# Nanobody mutations against a Streptococcus cysteine hydrolase family protein

Target, a cysteine hydrolase family protein from Streptococcus: MTRALLVVDIQQALIDLEPTNKDTYLAKVDKAIAHFRERGEEVIFVQHTEDDRELLALNSKGWQLYAGLDVRKDDKIIRKYFNSAFRKTNLESYLKEKAIDHLVVCGMQVEYCINATLTVGFEKEINLTVLSDAVTTYDRDNMTGQAIMGFYNQTIWPNFAKVIPTDRLN

Starting nanobody binder, numbered sequentially along the chain: QVQLQESGGGLVQPGGSLRLSCAASGSSISNNFVGWYRQAPGKQREPVAISISVTRPYYAEPVKGRFTISRDNAQNKVYLQMNSLKPEDTAVYYCWLLLGSGMSSSWGQGTQVTVSS

Modelled complex:
Amino acid sequence: MTRALLVVDIQQALIDLEPTNKDTYLAKVDKAIAHFRERGEEVIFVQHTEDDRELLALNSKGWQLYAGLDVRKDDKIIRKYFNSAFRKTNLESYLKEKAIDHLVVCGMQVEYCINATLTVGFEKEINLTVLSDAVTTYDRDNMTGQAIMGFYNQTIWPNFAKVIPTDRLN
Amino acid sequence: QVQLQESGGGLVQPGGSLRLSCAASGSSISNNFVGWYRQAPGKQREPVAISISVTRPYYAEPVKGRFTISRDNAQNKVYLQMNSLKPEDTAVYYCWLLLGSGMSSSWGQGTQVTVSS
């Protein structure tokens, strides 16, 4: 059984918009990355990519992975164009090549790219763990980011994945 | 489909004020990010102010304390009050709406703001 950490869409423009619990969230992501590196386990980054005029336009400042992330030169970076990290990417083939059958997932946004990636990963029979305190999103007019995270962590994601706080990583 | 119409740009002296308005049609701004970007000649389009929700604004560092964003979900409009304008604020200002499902952006045609003596 080989696992990898999947770090989804932690990009400069999205961090600049100050997602819920920003500083705590980033600290938990850093802890997860450090944990996987200490064990010689793979860390995979996913980078959402959009057309030239978009917030996450390819090669724009906002599109870059957040500068505070521990990104190494040899790390695998998956560019994606849809919510799921699997849709029309080489993620699935890369996981098979490396014999990775367990993904530990962190990043943003809970109700978009994280949920889509978990749902597709479940359909592909990949073992899934989500780090409940290393995911985030934004407030909406009718629901806080905290309430959104609570709903997915407590109600939705236990149907697909093991849901644990980052400190429970083994 | 989604259309965004800006108004309120123009020529103003340094230290002056302008109020930009954006009327959206074809989709609701409620529960979506809506705001303003700008593009100066020879530069990339950059965020200025974004209404994440009715009570949560974001401001780019150069405009903090001088610009105020507000939205009216009932009238489907977003506003940018620009005070203490500087020559560096000269740009085309674009209304921007990010639809939550799929992160699809819509843009207005832009309105010119020129700050000059």

All structures and binding outcomes here are computer predictions rather than measurements.

## CDR3 positions 101 and 98

The first candidate puts tryptophan in place of the binder's Ser101, for a predicted gain over the starting design. Serine only grazes the target's Tyr112, whereas tryptophan lies against its Leu14, Leu55, Leu56, Gln109 and Tyr112 and hydrogen-bonds to Gln109. The large indole ring probably fills a mostly hydrophobic site that serine leaves empty. This candidate becomes the reference for the next comparison.

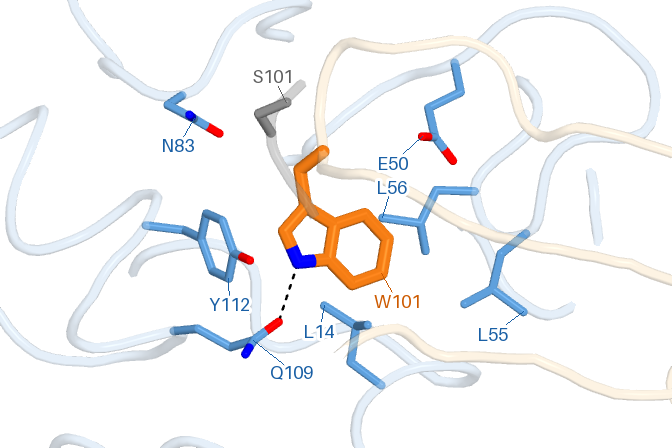
Tryptophan in place of Ser101 near the target's Leu14, Leu55, Leu56, Gln109 and Tyr112, with the old binder overlaid on the new pose, the old side chain gray, the new one orange and target residues blue. These views use one predicted model apiece and draw its polar contacts as dashes; the text counts only contacts that most of the models share.

Lysine in place of the binder's Leu98 brings a further predicted gain. Leucine has no consistent partner, but lysine forms salt bridges with Glu50 and Glu54 in an acidic target loop, suggesting that charge pairing is what helps. Framework Arg45 also comes to rest against the target's Arg53. The reference now carries Trp101 and Lys98.

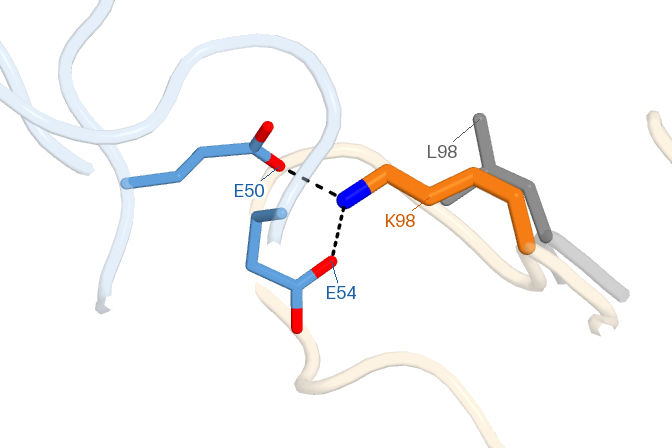
Lysine in place of Leu98, with the target's Glu50 and Glu54.

## CDR1 and the base of CDR3

With isoleucine in place of the binder's Ser30, predicted binding is essentially unchanged. Both residues merely brush the target's Asp141, so the added hydrocarbon seems to find little to cover. Ser30 stays.

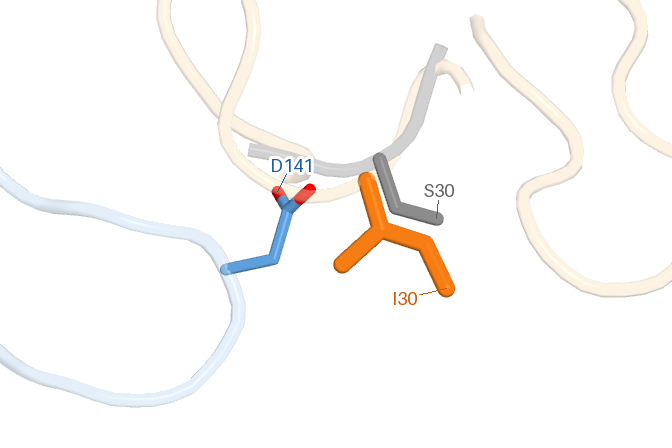
Isoleucine in place of Ser30, with the target's Asp141.

Leucine in place of the binder's Phe33, together with phenylalanine in place of Trp96, gives a predicted loss. Phe33 spans the target's Leu17, Leu55 and Tyr138, while leucine keeps only a faint touch on Leu17. Position 96 gives up its light contact with the target's Glu54 and Leu55. Reduced hydrophobic coverage is a plausible cause, although the two mutations cannot be separated. Neither is kept.

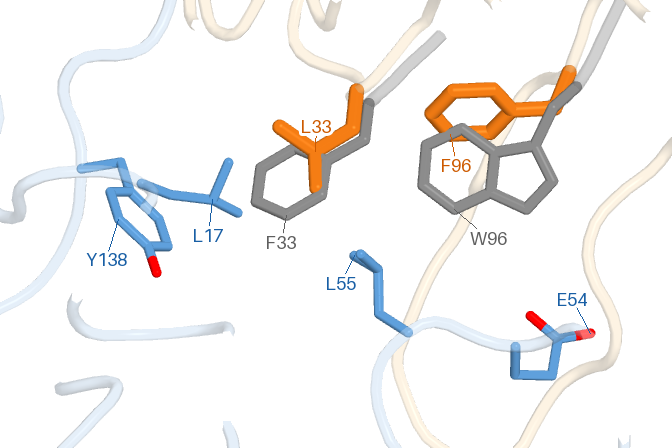
Leucine in place of Phe33 and phenylalanine in place of Trp96, with the target's Leu17, Glu54, Leu55 and Tyr138.

## CDR2, CDR3 and the target's charged loops

Threonine in place of the binder's Ser53 yields neither a predicted gain nor a loss. Like serine, it sits against the target's Arg140, and it also reaches Asp139, while the binder's Ile52 loses touch with the target's Tyr138. These small shifts may offset each other, and the reference stands.

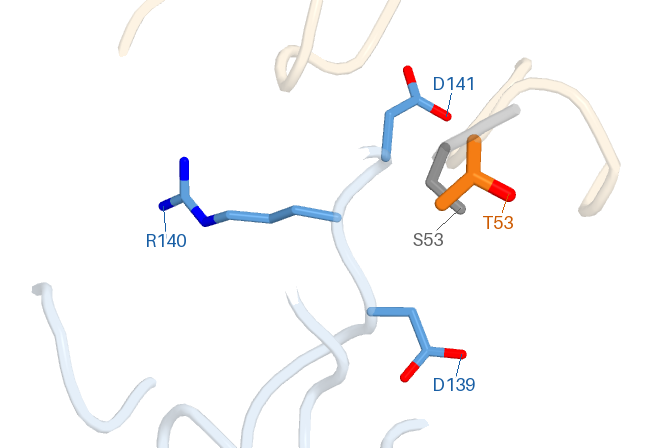
Threonine in place of Ser53, with the target's Asp139, Arg140 and Asp141.

Lysine in place of the binder's Ser104 leaves the prediction level. The target's Asp51 and Glu54 are close, but lysine skims them just as serine does and forms no salt bridge. Being near acidic residues is apparently not enough, and serine is retained.

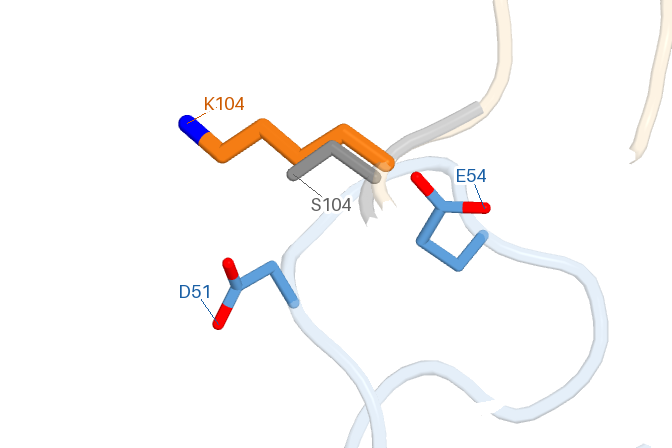
Lysine in place of Ser104, with the target's Asp51 and Glu54.

A large predicted loss follows from lysine in place of the binder's Ser53 combined with asparagine in place of Ser105. Lys53 trades contact with the target's Arg140 for a salt bridge to Asp139. Asn105 still hydrogen-bonds to the target's Glu54, but lacks the backbone bond that serine also makes. Elsewhere, the binder's Val54 loses its backbone bond to the target's Asp141, and Lys98 its salt bridge to Glu54. New contacts from the binder's Ile50, Trp96 and Trp101 evidently do not compensate. Either mutation could be responsible, and both are dropped.

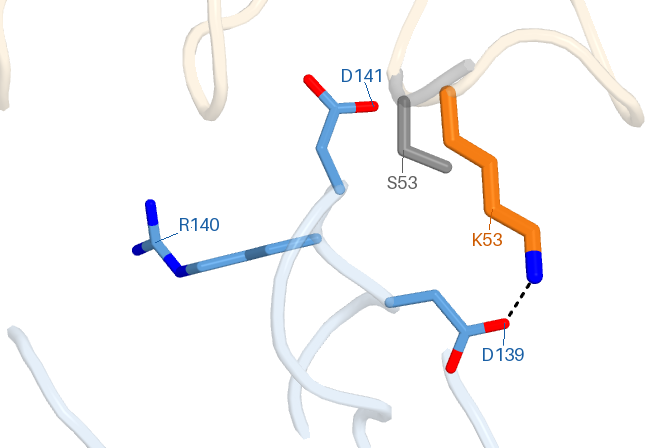
Lysine in place of Ser53, with the target's Asp139, Arg140 and Asp141.

Asparagine in place of the binder's Ser53 makes no clear predicted difference. Its hydrogen bond to the backbone of the target's Asp139 replaces serine's contact with Arg140. Meanwhile, the target's Asp141 loses a backbone hydrogen bond from the binder's Asn31 and a salt bridge with framework Arg71. This polar network seems able to absorb some rearrangement. The reference keeps Ser53.

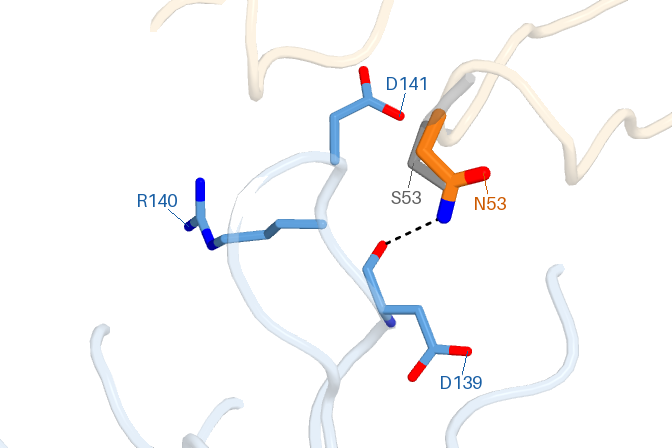
Asparagine in place of Ser53, with the target's Asp139, Arg140 and Asp141.

The next candidate has isoleucine in place of the binder's Val54 and leucine in place of Ser105, and the result is a large predicted loss. Ile54 preserves the backbone bond to the target's Asp141 and leans against that residue. Leu105, however, replaces both hydrogen bonds to the target's Glu54 with simple contact, leaving a nonpolar group beside a carboxylate. A salt bridge between the binder's Arg56 and the target's Glu18 also appears. Since both large losses involve Ser105, its hydrogen bonding is a likely factor, though it is never mutated alone. The pair is discarded.

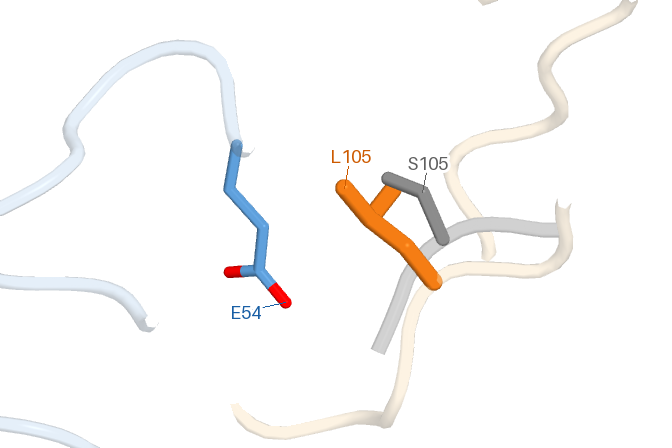
Leucine in place of Ser105, with the target's Glu54.

## Around the CDR3 tip

Tyrosine in place of both the binder's Val54 and its Trp101 produces a predicted loss. Tyr54 retains the backbone bond to the target's Asp141 and rests against it. Tyr101 still meets the target's Leu14, His48 and Tyr112, touches Cys113 and hydrogen-bonds to Asp9. It gives up tryptophan's contacts with the target's Glu50, Leu55 and Leu56, as well as the bond to Gln109. The smaller ring may fit less completely, but a cost at position 54 cannot be excluded. The reference is unchanged.

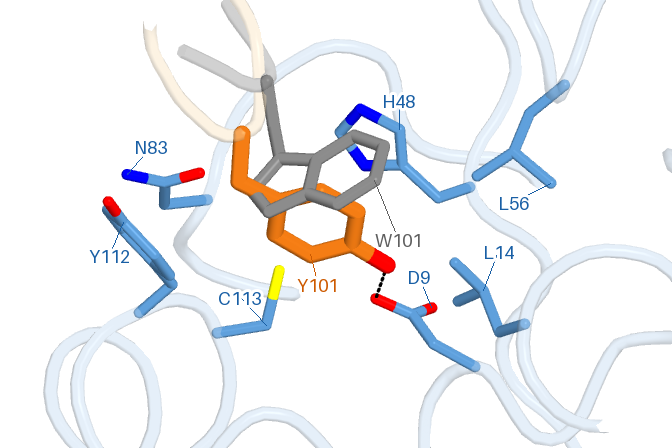
Tyrosine in place of Trp101, with the target's Asp9, Leu14, His48, Leu56, Asn83, Tyr112 and Cys113.

Lysine in place of the binder's Asn32, along with serine in place of Gly102, gives a predicted gain. Neither residue at CDR1 position 32 engages the target consistently. Gly102 only just reaches the target's Tyr81 and Phe82, whereas serine settles against Phe82 and hydrogen-bonds to the Asn83 backbone. These contacts point to Ser102, although an indirect effect of Lys32 remains possible. Both mutations join Trp101 and Lys98 in the new reference.

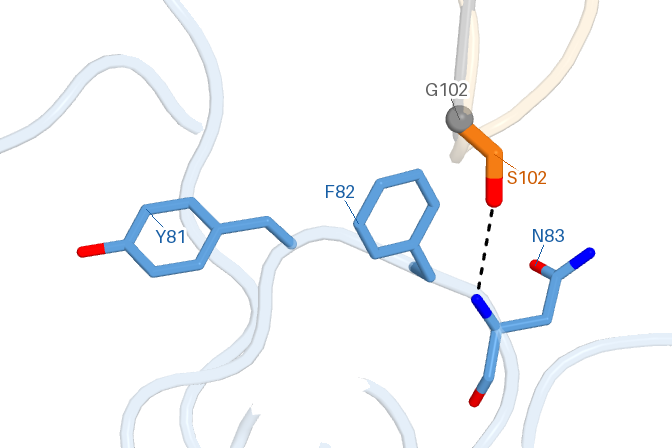
Serine in place of Gly102, with the target's Tyr81, Phe82 and Asn83.

## CDR1 and CDR2 near the target's Leu17

Isoleucine in place of the binder's Phe33 results in a predicted loss. Contacts with the target's Leu17, Leu55 and Tyr138 all disappear, and the binder's Ser53 and Val54 no longer lie against the target's Asp141. Like leucine earlier, isoleucine is hydrophobic but seems to lack the reach and flat face needed to span this patch. Phe33 is retained.

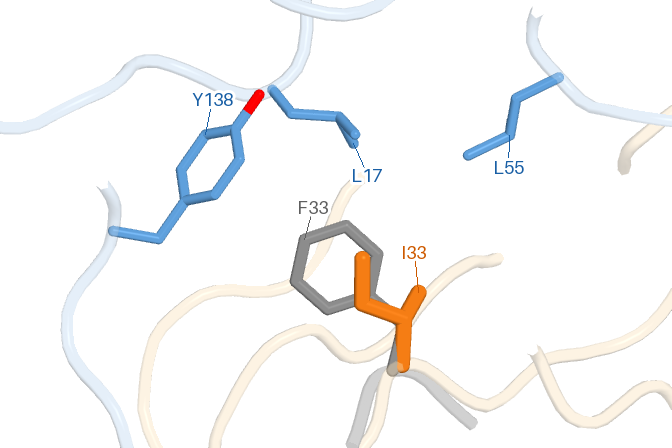
Isoleucine in place of Phe33, with the target's Leu17, Leu55 and Tyr138.

The prediction holds steady with tryptophan in place of the binder's Tyr58. Either ring covers the target's Leu17, and tryptophan adds a hydrogen bond to the Asp16 backbone. That bond brings no evident benefit, perhaps because it merely replaces one with water. Tyr58 stays.

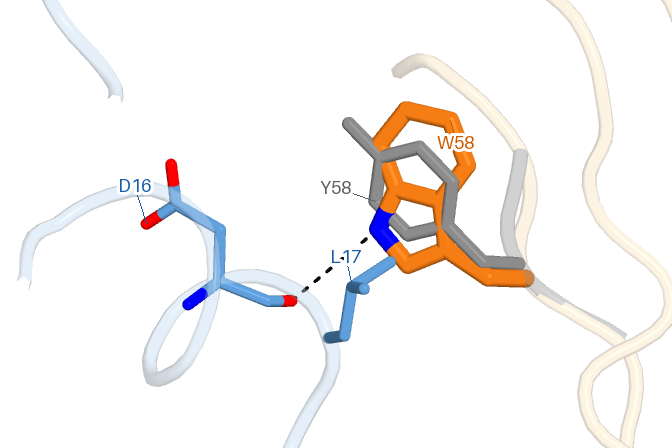
Tryptophan in place of Tyr58, with the target's Asp16 and Leu17.

## CDR3 positions 104 and 101

Proline in place of the binder's Ser104 is neutral for predicted binding. Serine lightly touches the target's Asp51 and Glu54, and proline only Glu54. As both lysine and proline are tolerated, this side chain probably contributes little. The mutation is not adopted.

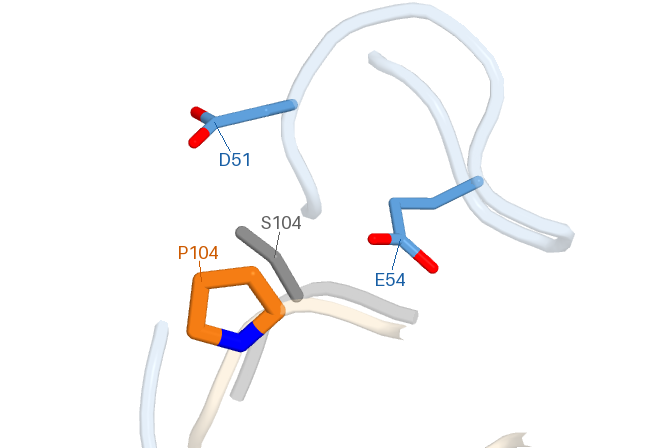
Proline in place of Ser104, with the target's Asp51 and Glu54.

A predicted loss accompanies leucine in place of the binder's Trp101. In the reference, tryptophan contacts the target's Leu14, His48, Glu50, Leu55, Leu56 and Tyr112, with a backbone hydrogen bond to His48 and another bond to Gln109. Leucine reaches only Leu14. The binder's Ser102 also leaves the target's Phe82 and exchanges its bond to the Asn83 backbone for one to the side chain. Tryptophan thus appears both to fill the site and to position its neighbor, and it remains in the reference.

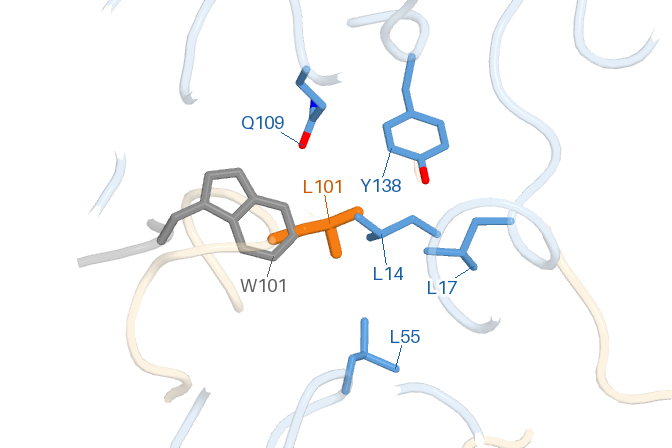
Leucine in place of Trp101, with the old binder overlaid on the new pose and the target's Leu14, Leu17, Leu55, Gln109 and Tyr138 shown.

## CDR2 positions 56 and 58

Leucine in place of the binder's Arg56, paired with tryptophan in place of Tyr58, shows no appreciable predicted change. Arginine's hydrogen bonds to the backbone of the target's Leu17 and Glu18 give way to a leucine contact with Tyr138, while position 58 stays against Leu17. A nonpolar contact may be making up for the polar ones. Neither mutation is carried forward.

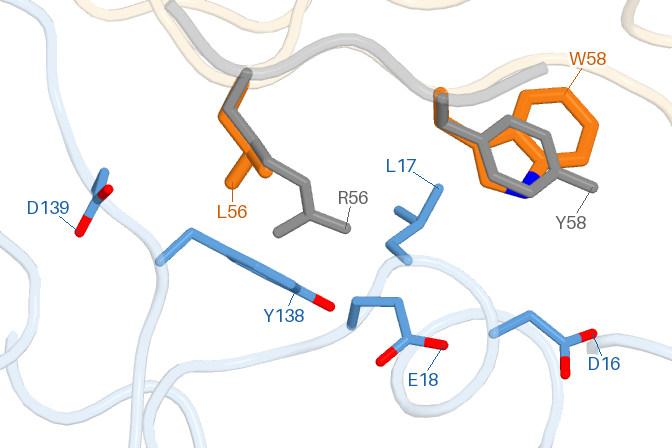
Leucine in place of Arg56 and tryptophan in place of Tyr58, with the target's Asp16, Leu17, Glu18, Tyr138 and Asp139.

On its own, leucine in place of the binder's Arg56 also matches the reference in predicted binding. It again exchanges the bonds to the target's backbone for contact with Tyr138, suggesting that this position can work through either chemistry. Arg56 stays.

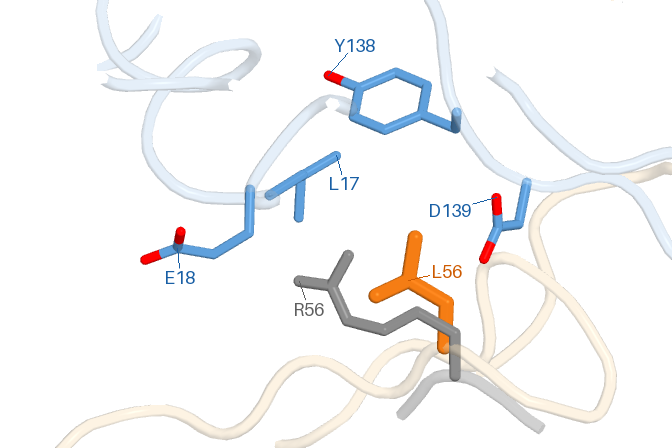
Leucine in place of Arg56, with the target's Leu17, Glu18, Tyr138 and Asp139.

## The whole interface

The best design carries Lys32, Lys98, Trp101 and Ser102. It shows a large predicted gain over the start, and its interface is modelled with confidence.

Final nanobody: QVQLQESGGGLVQPGGSLRLSCAASGSSISNKFVGWYRQAPGKQREPVAISISVTRPYYAEPVKGRFTISRDNAQNKVYLQMNSLKPEDTAVYYCWLKLGWSMSSSWGQGTQVTVSS

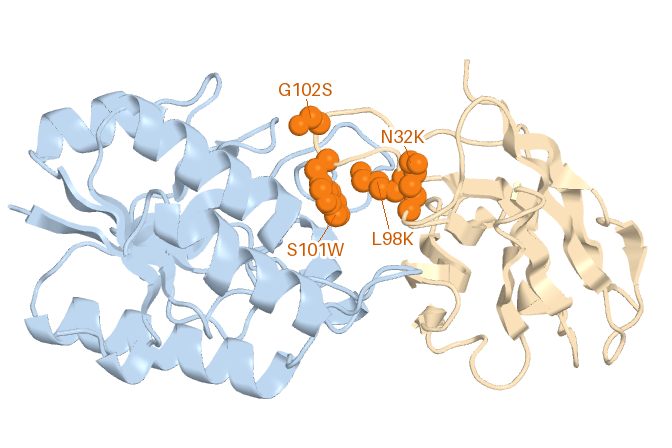
The whole final complex, with the target pale blue, the binder pale orange and side chains that differ from the start shown as orange spheres.

The predictions favor two aromatic anchors on the binder. Tryptophan at 101 fills the site lined by the target's Leu14, His48, Leu55, Leu56 and Tyr112 and bonds to Gln109. Phenylalanine at 33 bridges the target's Leu17, Leu55 and Tyr138. Candidates with smaller residues at either position fare worse, even when those residues are hydrophobic.

The target's acidic loop is best served in these models by lysine at binder position 98, pairing with Glu50 and Glu54, and probably by serine at 105, hydrogen-bonding to Glu54. Serine at 102, tested only alongside Lys32, supplies a small polar group next to the target's Phe82 and Asn83. The target's Asp141 is held by the binder's Asn31, Arg71, Asn73 and Val54 backbone, though the need for each is not established.

Binder positions 30, 56, 58 and 104 tolerate the replacements tried without predicted gain, and 53 accepts small, uncharged polar residues. The predictions argue against shrinking either aromatic anchor and, less certainly, against replacing Ser105 or placing lysine at 53. They favor added charge where it forms salt bridges while leaving neighboring bonds intact.